Designing an antibody Fv against lipoprotein LpqH of Mycobacterium tuberculosis

Target sequence: MDSGPKVVIDGKDQNVTGSVVCTTAAGNVNIAIGGAATGIAAVLTDGNPPEVKSVGLGNVNGVTLGYTSGTGQGNASATKDGSHYKITGTATGVDMANPMSPVNKSFEIEVTCSTKLAAALEHHHHHH

Starting design, with heavy (H:) and light (L:) chains each numbered sequentially: VH: QVQLVQSGAEVRKPGASVTVSCKTSGYTLTHHDIVWVRQAPGQGLEWMGVILLFQDLTYFAQKFKGRVTLTRDTSTSTVFMELSSLRSDDTAIYYCARLVWLIFGDGSAAYLDFWGQGTLVTVSS VL: DIVMTQSPLSLPVTPGEAASISCRSSQSLVLSDGNSALDWYLQKPGQSPQLLIYLASKRFTGVPHRFSGSGSGTEFTLKISRVEAEDVGVYYCMQSRNDHTFGQGTKVEIK

The two are predicted to dock like this:
Amino acid sequence: MDSGPKVVIDGKDQNVTGSVVCTTAAGNVNIAIGGAATGIAAVLTDGNPPEVKSVGLGNVNGVTLGYTSGTGQGNASATKDGSHYKITGTATGVDMANPMSPVNKSFEIEVTCSTKLAAALEHHHHHH
Amino acid sequence: QVQLVQSGAEVRKPGASVTVSCKTSGYTLTHHDIVWVRQAPGQGLEWMGVILLFQDLTYFAQKFKGRVTLTRDTSTSTVFMELSSLRSDDTAIYYCARLVWLIFGDGSAAYLDFWGQGTLVTVSS
Amino acid sequence: DIVMTQSPLSLPVTPGEAASISCRSSQSLVLSDGNSALDWYLQKPGQSPQLLIYLASKRFTGVPHRFSGSGSGTEFTLKISRVEAEDVGVYYCMQSRNDHTFGQGTKVEIK
């Protein structure tokens, strides 16, 4: 039973609730968690294993946390089992009141993309 | 083959402004921050400020707050430093340098691995 | 601000001899992992500064092994085991623990 998304930062569950929206376009899977107000999102390649292009974790205690591949800051990896994704790594954040003291925080995201949505998109795109 | 190439020497009168450009190549501009450092004739290095290129945020040494503006143009991989209300003691070589962060949880260190060639700004009446 | 104090300010050397430059900080530079946020730079005559050492003791890529850094906390040393003619210039320490600051420099010259 899927109990909704799991978002953990430095070992502390963020208790995120709400919808998970997954969109596939241009070879990427775009995952949004808990609506636009959370700022929690990920961009992965649609391969197997997926590669993590970016992760946004929103603002956590005044620090905007994220990961972007190729920057040399942080790290991320992902696994996929059907429509279930697990994304783990280290995000980097800057407190705008103290920008000369960047921080790293560990993170884990577990989400399930809708099986019904995936099936509908497949039927729409030629599998009829 | 990371390079930082600065604009040419400038001469200004007191009270004017000057802009120095720093064009980067061999990496993606927003992946590293840029520090500005100056050196008056016969003097040591003086840290002026930094632009955090991914966040587009700036931070300045107290001495320079209110007179220095740092901006970026990601389409040309260029950072700009503008110094206003120039005085004769602003005569210096101005350097841009690429900053690399080393982040250890809630603490950090940094180093400046590549430097521009320097731009002489002369302020004289 | 963390004040960085170098000594000596001028260091005449004979080629082939060792040289030692000290840097002291007004506050500890130790990070949570035990490293110290201290760099060393060389500015050769007419050139931009170049990075030699970071995290007090780690040699940057391409830097000759005759350069070594040591120290922790508030006291740091750069050593050149056998000075060569191309080692002349001004050596700066820089702290990056808070509000990055340079030392005043040590001029190394051949006597």

All structures and binding changes here come from computational predictions rather than measurements.

1. What is the verdict on H:S108A? Prediction: neutral. H:Ser108, in CDR-H3, rests against Pro102 in a target loop, and alanine does the same. The serine hydroxyl seems dispensable beside this nonpolar ring. With nothing gained, the starting sequence remains the working design, the best so far and the basis for the next variant.

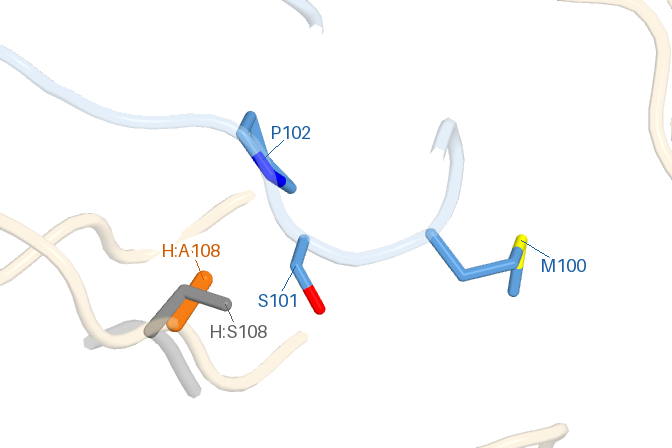
H:S108A beside target Met100, Ser101 and Pro102, with the old side chain in gray, the new one in orange and target residues in blue. Dashes in these pictures mark polar contacts in a single prediction; the description keeps to bonds found in a majority of the models.

2. Does H:G105P make the antibody a weaker binder? Prediction: not weaker, just about equivalent. H:Gly105, in CDR-H3, forms a backbone-to-backbone hydrogen bond with target Asn104. Proline, which has no backbone NH and restricts the loop, makes no lasting contact with the target. That bond apparently contributes little, and the working design keeps glycine.

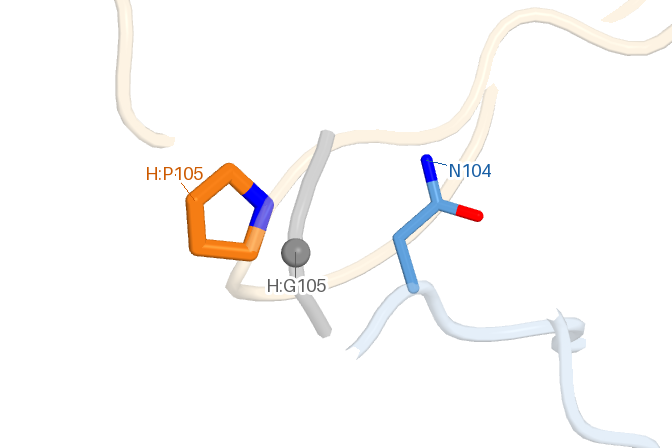
H:G105P with target Asn104.

3. Does H:L52F raise, lower or preserve binding? Prediction: it raises it. H:Leu52, in CDR-H2, touches target Pro99, whereas phenylalanine reaches both Pro99 and Val94. Nearby, H:Phe54 gains target Gly66 and H:Leu57 gains target Val94, although the H:Gly105 hydrogen bond disappears. The larger ring probably fills the nonpolar space between the target's strand and loop more completely. This variant becomes the working design.

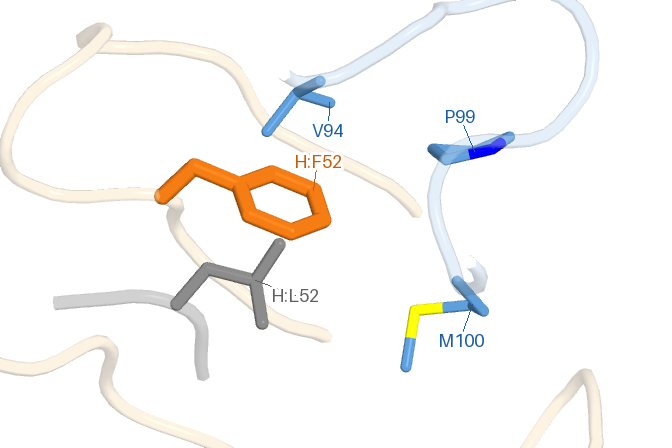
H:L52F with target Val94, Pro99 and Met100.

4. Is binding impaired by H:Y59N? Prediction: yes, impaired. H:Tyr59, in CDR-H2, lies against target Pro99 and Met100. Asparagine still touches both, while H:Phe54 loses target Thr68. A small polar amide likely covers these two nonpolar residues less well than a broad aromatic ring. Tyrosine stays.

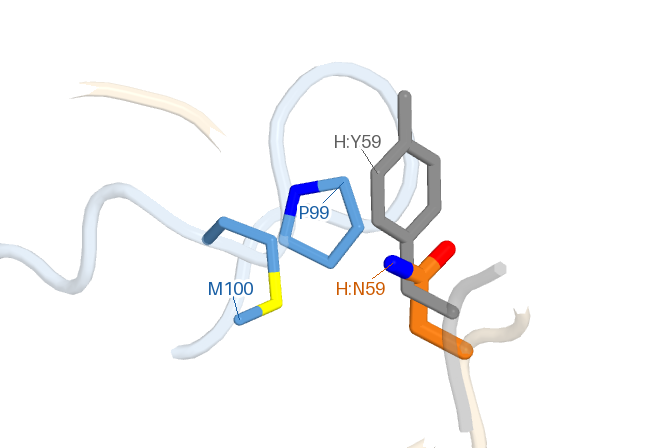
H:Y59N with target Pro99 and Met100.

5. Is L:D99W an upgrade? Prediction: no, a large downgrade. L:Asp99, in CDR-L3, only grazes target Met100. With tryptophan, the complex cannot be modelled with confidence, so its contacts are unknown. The bulky indole may not fit at this edge of the interface, but that is a guess. The working design keeps aspartate.

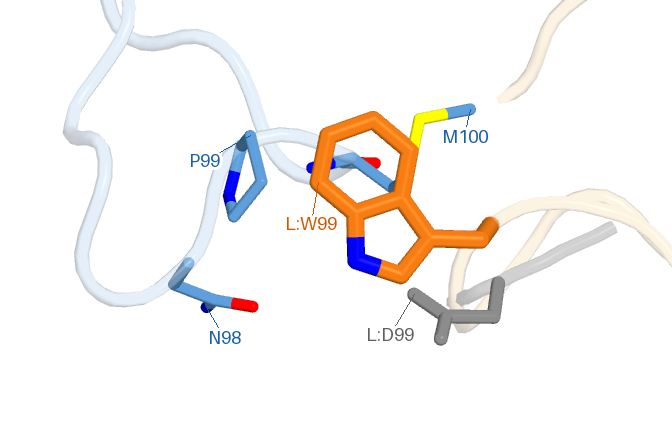
L:D99W, with the variant laid onto the earlier design's pose, near target Asn98, Pro99 and Met100.

6. Does the H:Y59D variant bind less or more tightly than the working design? Prediction: less tightly. Where tyrosine meets both target Pro99 and Met100, aspartate reaches only Pro99. Like asparagine, it lacks the ring's surface, and it also brings a charge to a nonpolar patch. Tyrosine is again retained.

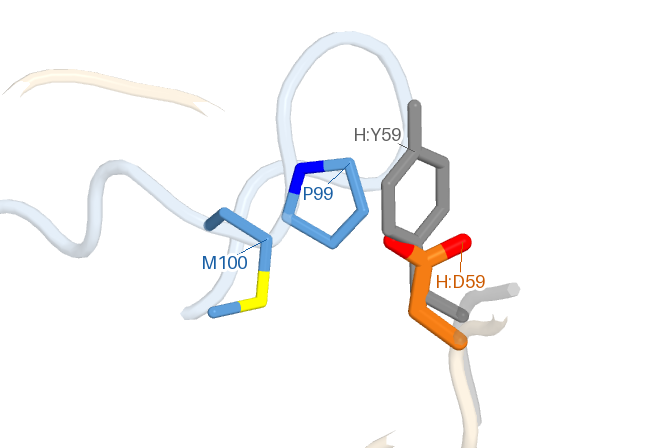
H:Y59D with target Pro99 and Met100.

7. What is the verdict on H:Q55D? Prediction: detrimental. H:Gln55, in CDR-H2, sits against Thr64 and Val94 on the target's strands, while the shorter, charged aspartate holds on to neither. Its neighbours suffer too: H:Phe52 and H:Leu57 lose target Val94, and H:Phe54 loses target Gly66. This position seems to help seat the whole loop. The substitution is discarded.

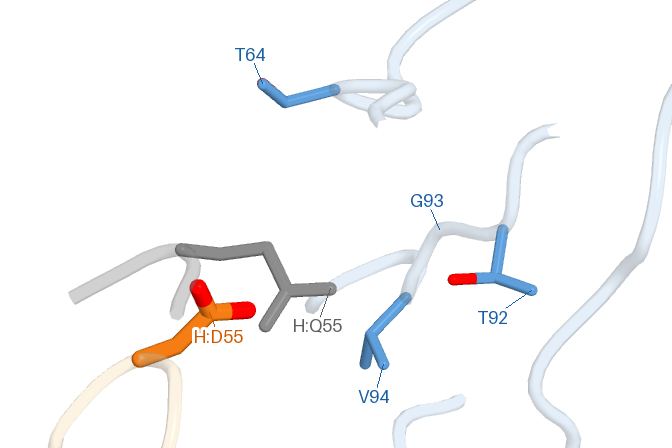
H:Q55D with target Thr64, Thr92, Gly93 and Val94.

8. Does H:F52T make the antibody a weaker binder? Prediction: yes, a much weaker one. Phenylalanine spans target Val94 and Pro99, but threonine merely brushes Pro99. H:Phe54 also comes away from target Gly66 and Thr68, and H:Leu57 from target Val94. The order of phenylalanine, then leucine, then threonine suggests that this site rewards nonpolar bulk. H:Phe52 stays.

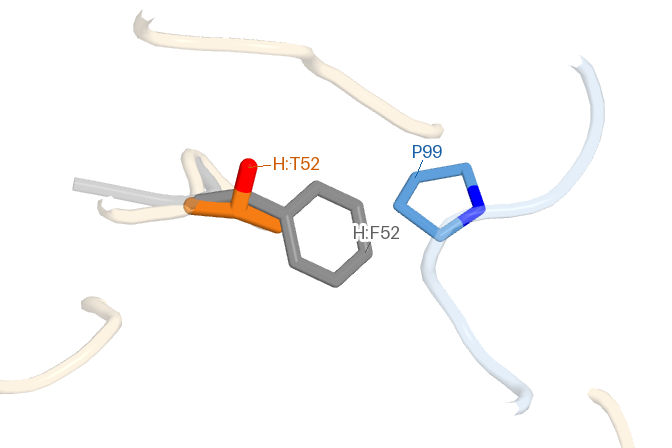
H:F52T, with the old binder laid onto the new pose, near target Pro99.

9. Does H:Y59P raise, lower or preserve binding? Prediction: it lowers it. Proline keeps tyrosine's contacts with target Pro99 and Met100. H:Phe52 even gains target Met100, and H:Ile103 and H:Phe104 gain backbone hydrogen bonds to target Asn104. These contacts do not explain the decline, though all three replacements at this position are smaller and lack an aromatic ring, which may be what matters. The working design is unchanged.

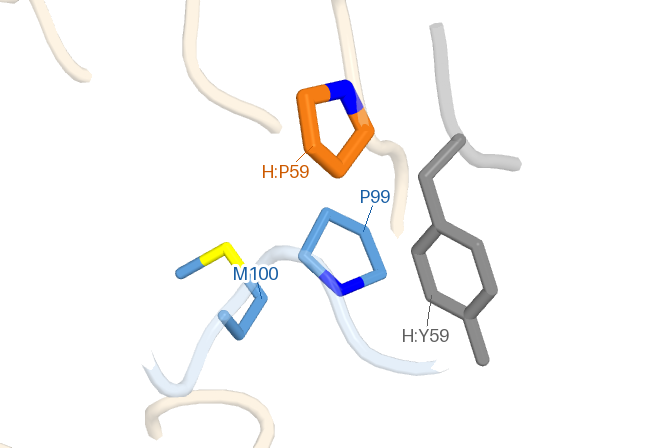
H:Y59P with target Pro99 and Met100.

10. Is binding impaired by H:Q55F? Prediction: not at all; it is enhanced. Phenylalanine preserves glutamine's contacts with target Thr64 and Val94 and adds Leu65 and Gly93. A flat, nonpolar ring plausibly lies well across these strands, especially where a glycine leaves the backbone exposed. This variant, carrying H:L52F + H:Q55F, becomes the working design.

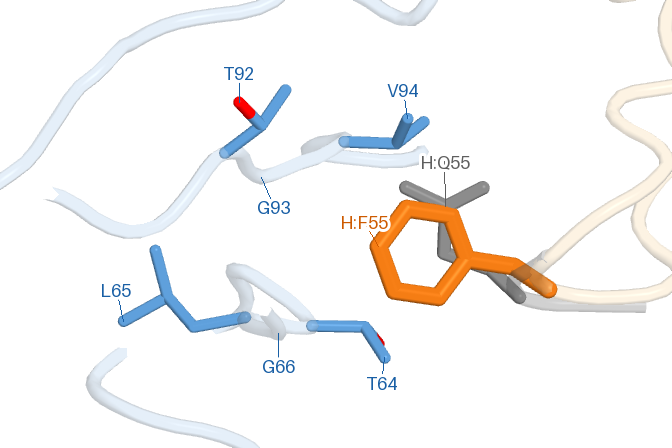
H:Q55F with target Thr64, Leu65, Gly66, Thr92, Gly93 and Val94.

11. Is L:N98G an upgrade? Prediction: no, more of a sidegrade. L:Asn98, in CDR-L3, makes only glancing contact with target Asn98 and Met100, and glycine retains just the faint touch on Met100. Removing such a peripheral side chain appears to cost little. The working design keeps asparagine.

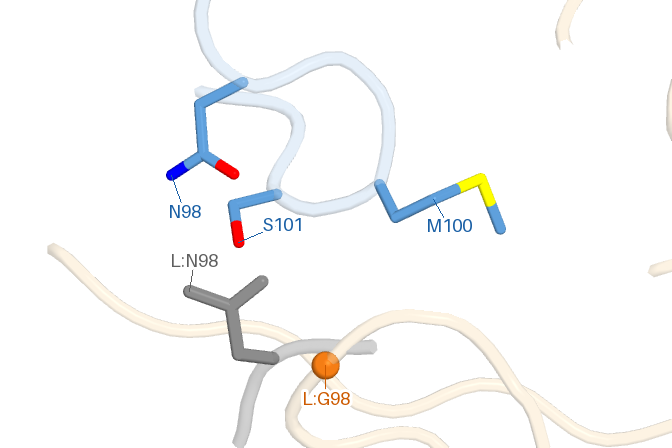
L:N98G with target Asn98, Met100 and Ser101.

12. Does the L:V30L variant bind less or more tightly than the working design? Prediction: about equally tightly. At this CDR-L1 position, neither valine nor leucine engages the target consistently. A slightly longer nonpolar side chain presumably has nothing to reach, and valine stays.

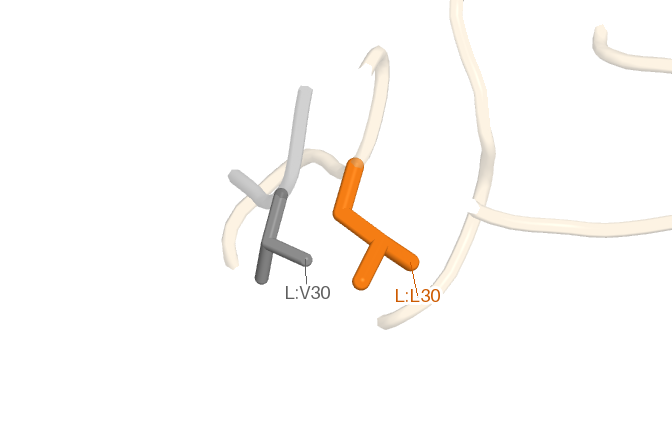
L:V30L, with no target residue close enough to be drawn.

13. What is the verdict on H:F55Y? Prediction: strongly detrimental. Phenylalanine covers target Thr64, Leu65, Gly93 and Val94, whereas tyrosine keeps only Val94, and H:Leu57 loses its own contact with that valine. The sole chemical difference is a hydroxyl at the ring's tip, which may lack room or a hydrogen-bond partner and so displace the ring. H:Phe55 is retained.

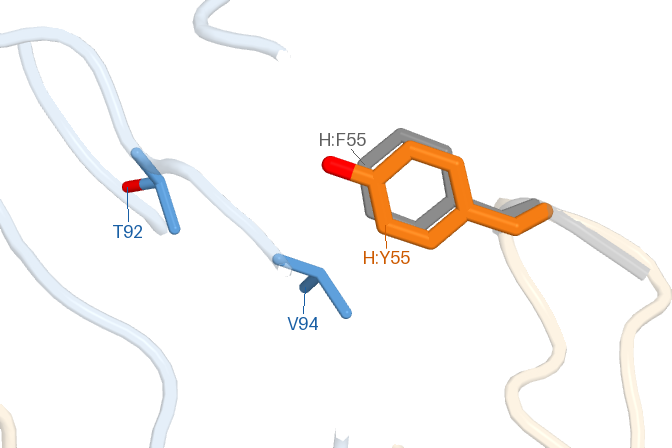
H:F55Y, with the old binder laid onto the new pose, near target Thr92 and Val94.

14. Does H:F54K make the antibody a weaker binder? Prediction: not weaker; stronger, in fact. H:Phe54, in CDR-H2, rests on target Gly66 and Thr68, while lysine only skims Gly66, Tyr67 and Thr68. Lighter contact does not account for the gain. Perhaps a flexible, water-friendly side chain suits this spot better than another bulky ring beside H:Phe55. This variant becomes the working design.

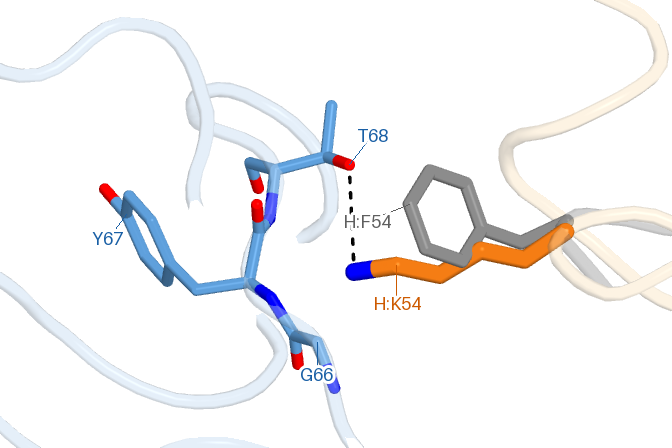
H:F54K with target Gly66, Tyr67 and Thr68.

15. Does L:S96L raise, lower or preserve binding? Prediction: it lowers it. L:Ser96, in CDR-L3, lightly touches target Met100, and leucine has no persistent target contact. H:Phe55 picks up target Gly93 and H:Ile103 picks up target Gln73, but H:Ile103 loses target Val103 and Asn104, and H:Ser108 loses target Pro102. The larger side chain may act indirectly by shifting CDR-H3. Serine stays.

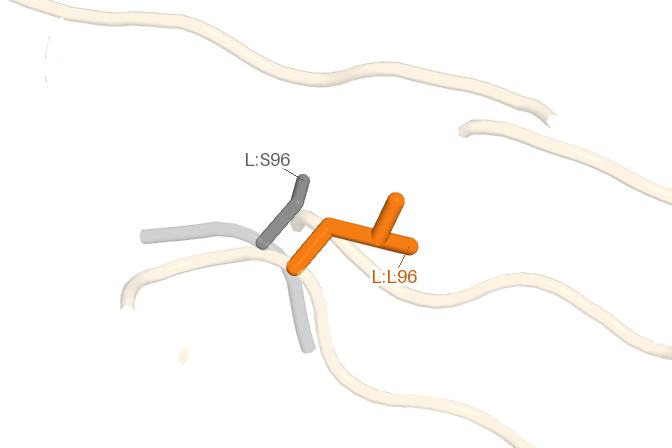
L:S96L, with no target residue close enough to be drawn.

The best design overall is variant 14, carrying H:L52F + H:F54K + H:Q55F, all in CDR-H2. It is predicted to bind far better than the starting design, and its interface is modelled with confidence.

Final design: VH: QVQLVQSGAEVRKPGASVTVSCKTSGYTLTHHDIVWVRQAPGQGLEWMGVIFLKFDLTYFAQKFKGRVTLTRDTSTSTVFMELSSLRSDDTAIYYCARLVWLIFGDGSAAYLDFWGQGTLVTVSS VL: DIVMTQSPLSLPVTPGEAASISCRSSQSLVLSDGNSALDWYLQKPGQSPQLLIYLASKRFTGVPHRFSGSGSGTEFTLKISRVEAEDVGVYYCMQSRNDHTFGQGTKVEIK

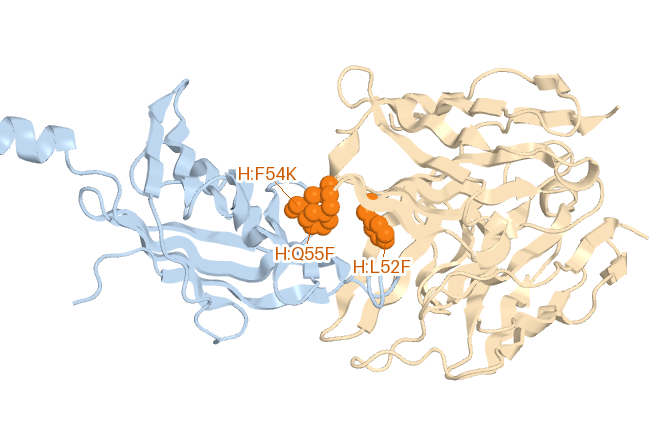
The whole final complex, with the target in pale blue, the binder in pale orange and the side chains that differ from the start as orange spheres.

The predictions favor a binder that covers two neighbouring, largely nonpolar surfaces of LpqH. One is the protruding loop that holds target Pro99, Met100 and Pro102. H:Tyr59 meets Pro99 and Met100, and does better than any of the smaller residues tried. H:Trp47, H:Val50, H:Trp101 and L:His100 also surround Met100, while H:Trp101 and H:Ile103 cover Pro102, the latter extending to target Thr92, Val103 and Asn104. These five binder positions go untested, so their role rests on the modelled structure alone.

The other surface is the strand face around target Thr64, Leu65, Gly66 and Val94. Here the predictions favor H:Phe55 lying across the strands and H:Phe52 bridging Val94 to Pro99, with H:Leu57 alongside on Val94 and Met96. At the adjacent position they prefer H:Lys54 to phenylalanine, so an aromatic ring does not help everywhere.

They argue against a small polar residue at H:52, aspartate or tyrosine at H:55, giving up the ring at H:59, and added bulk at L:96 or, with less structural certainty, L:99. The substitutions tried at H:105, H:108, L:30 and L:98 make little difference. Above all, the predictions favor well-fitted aromatic rings on the target's Val94, Pro99 and Met100 patch.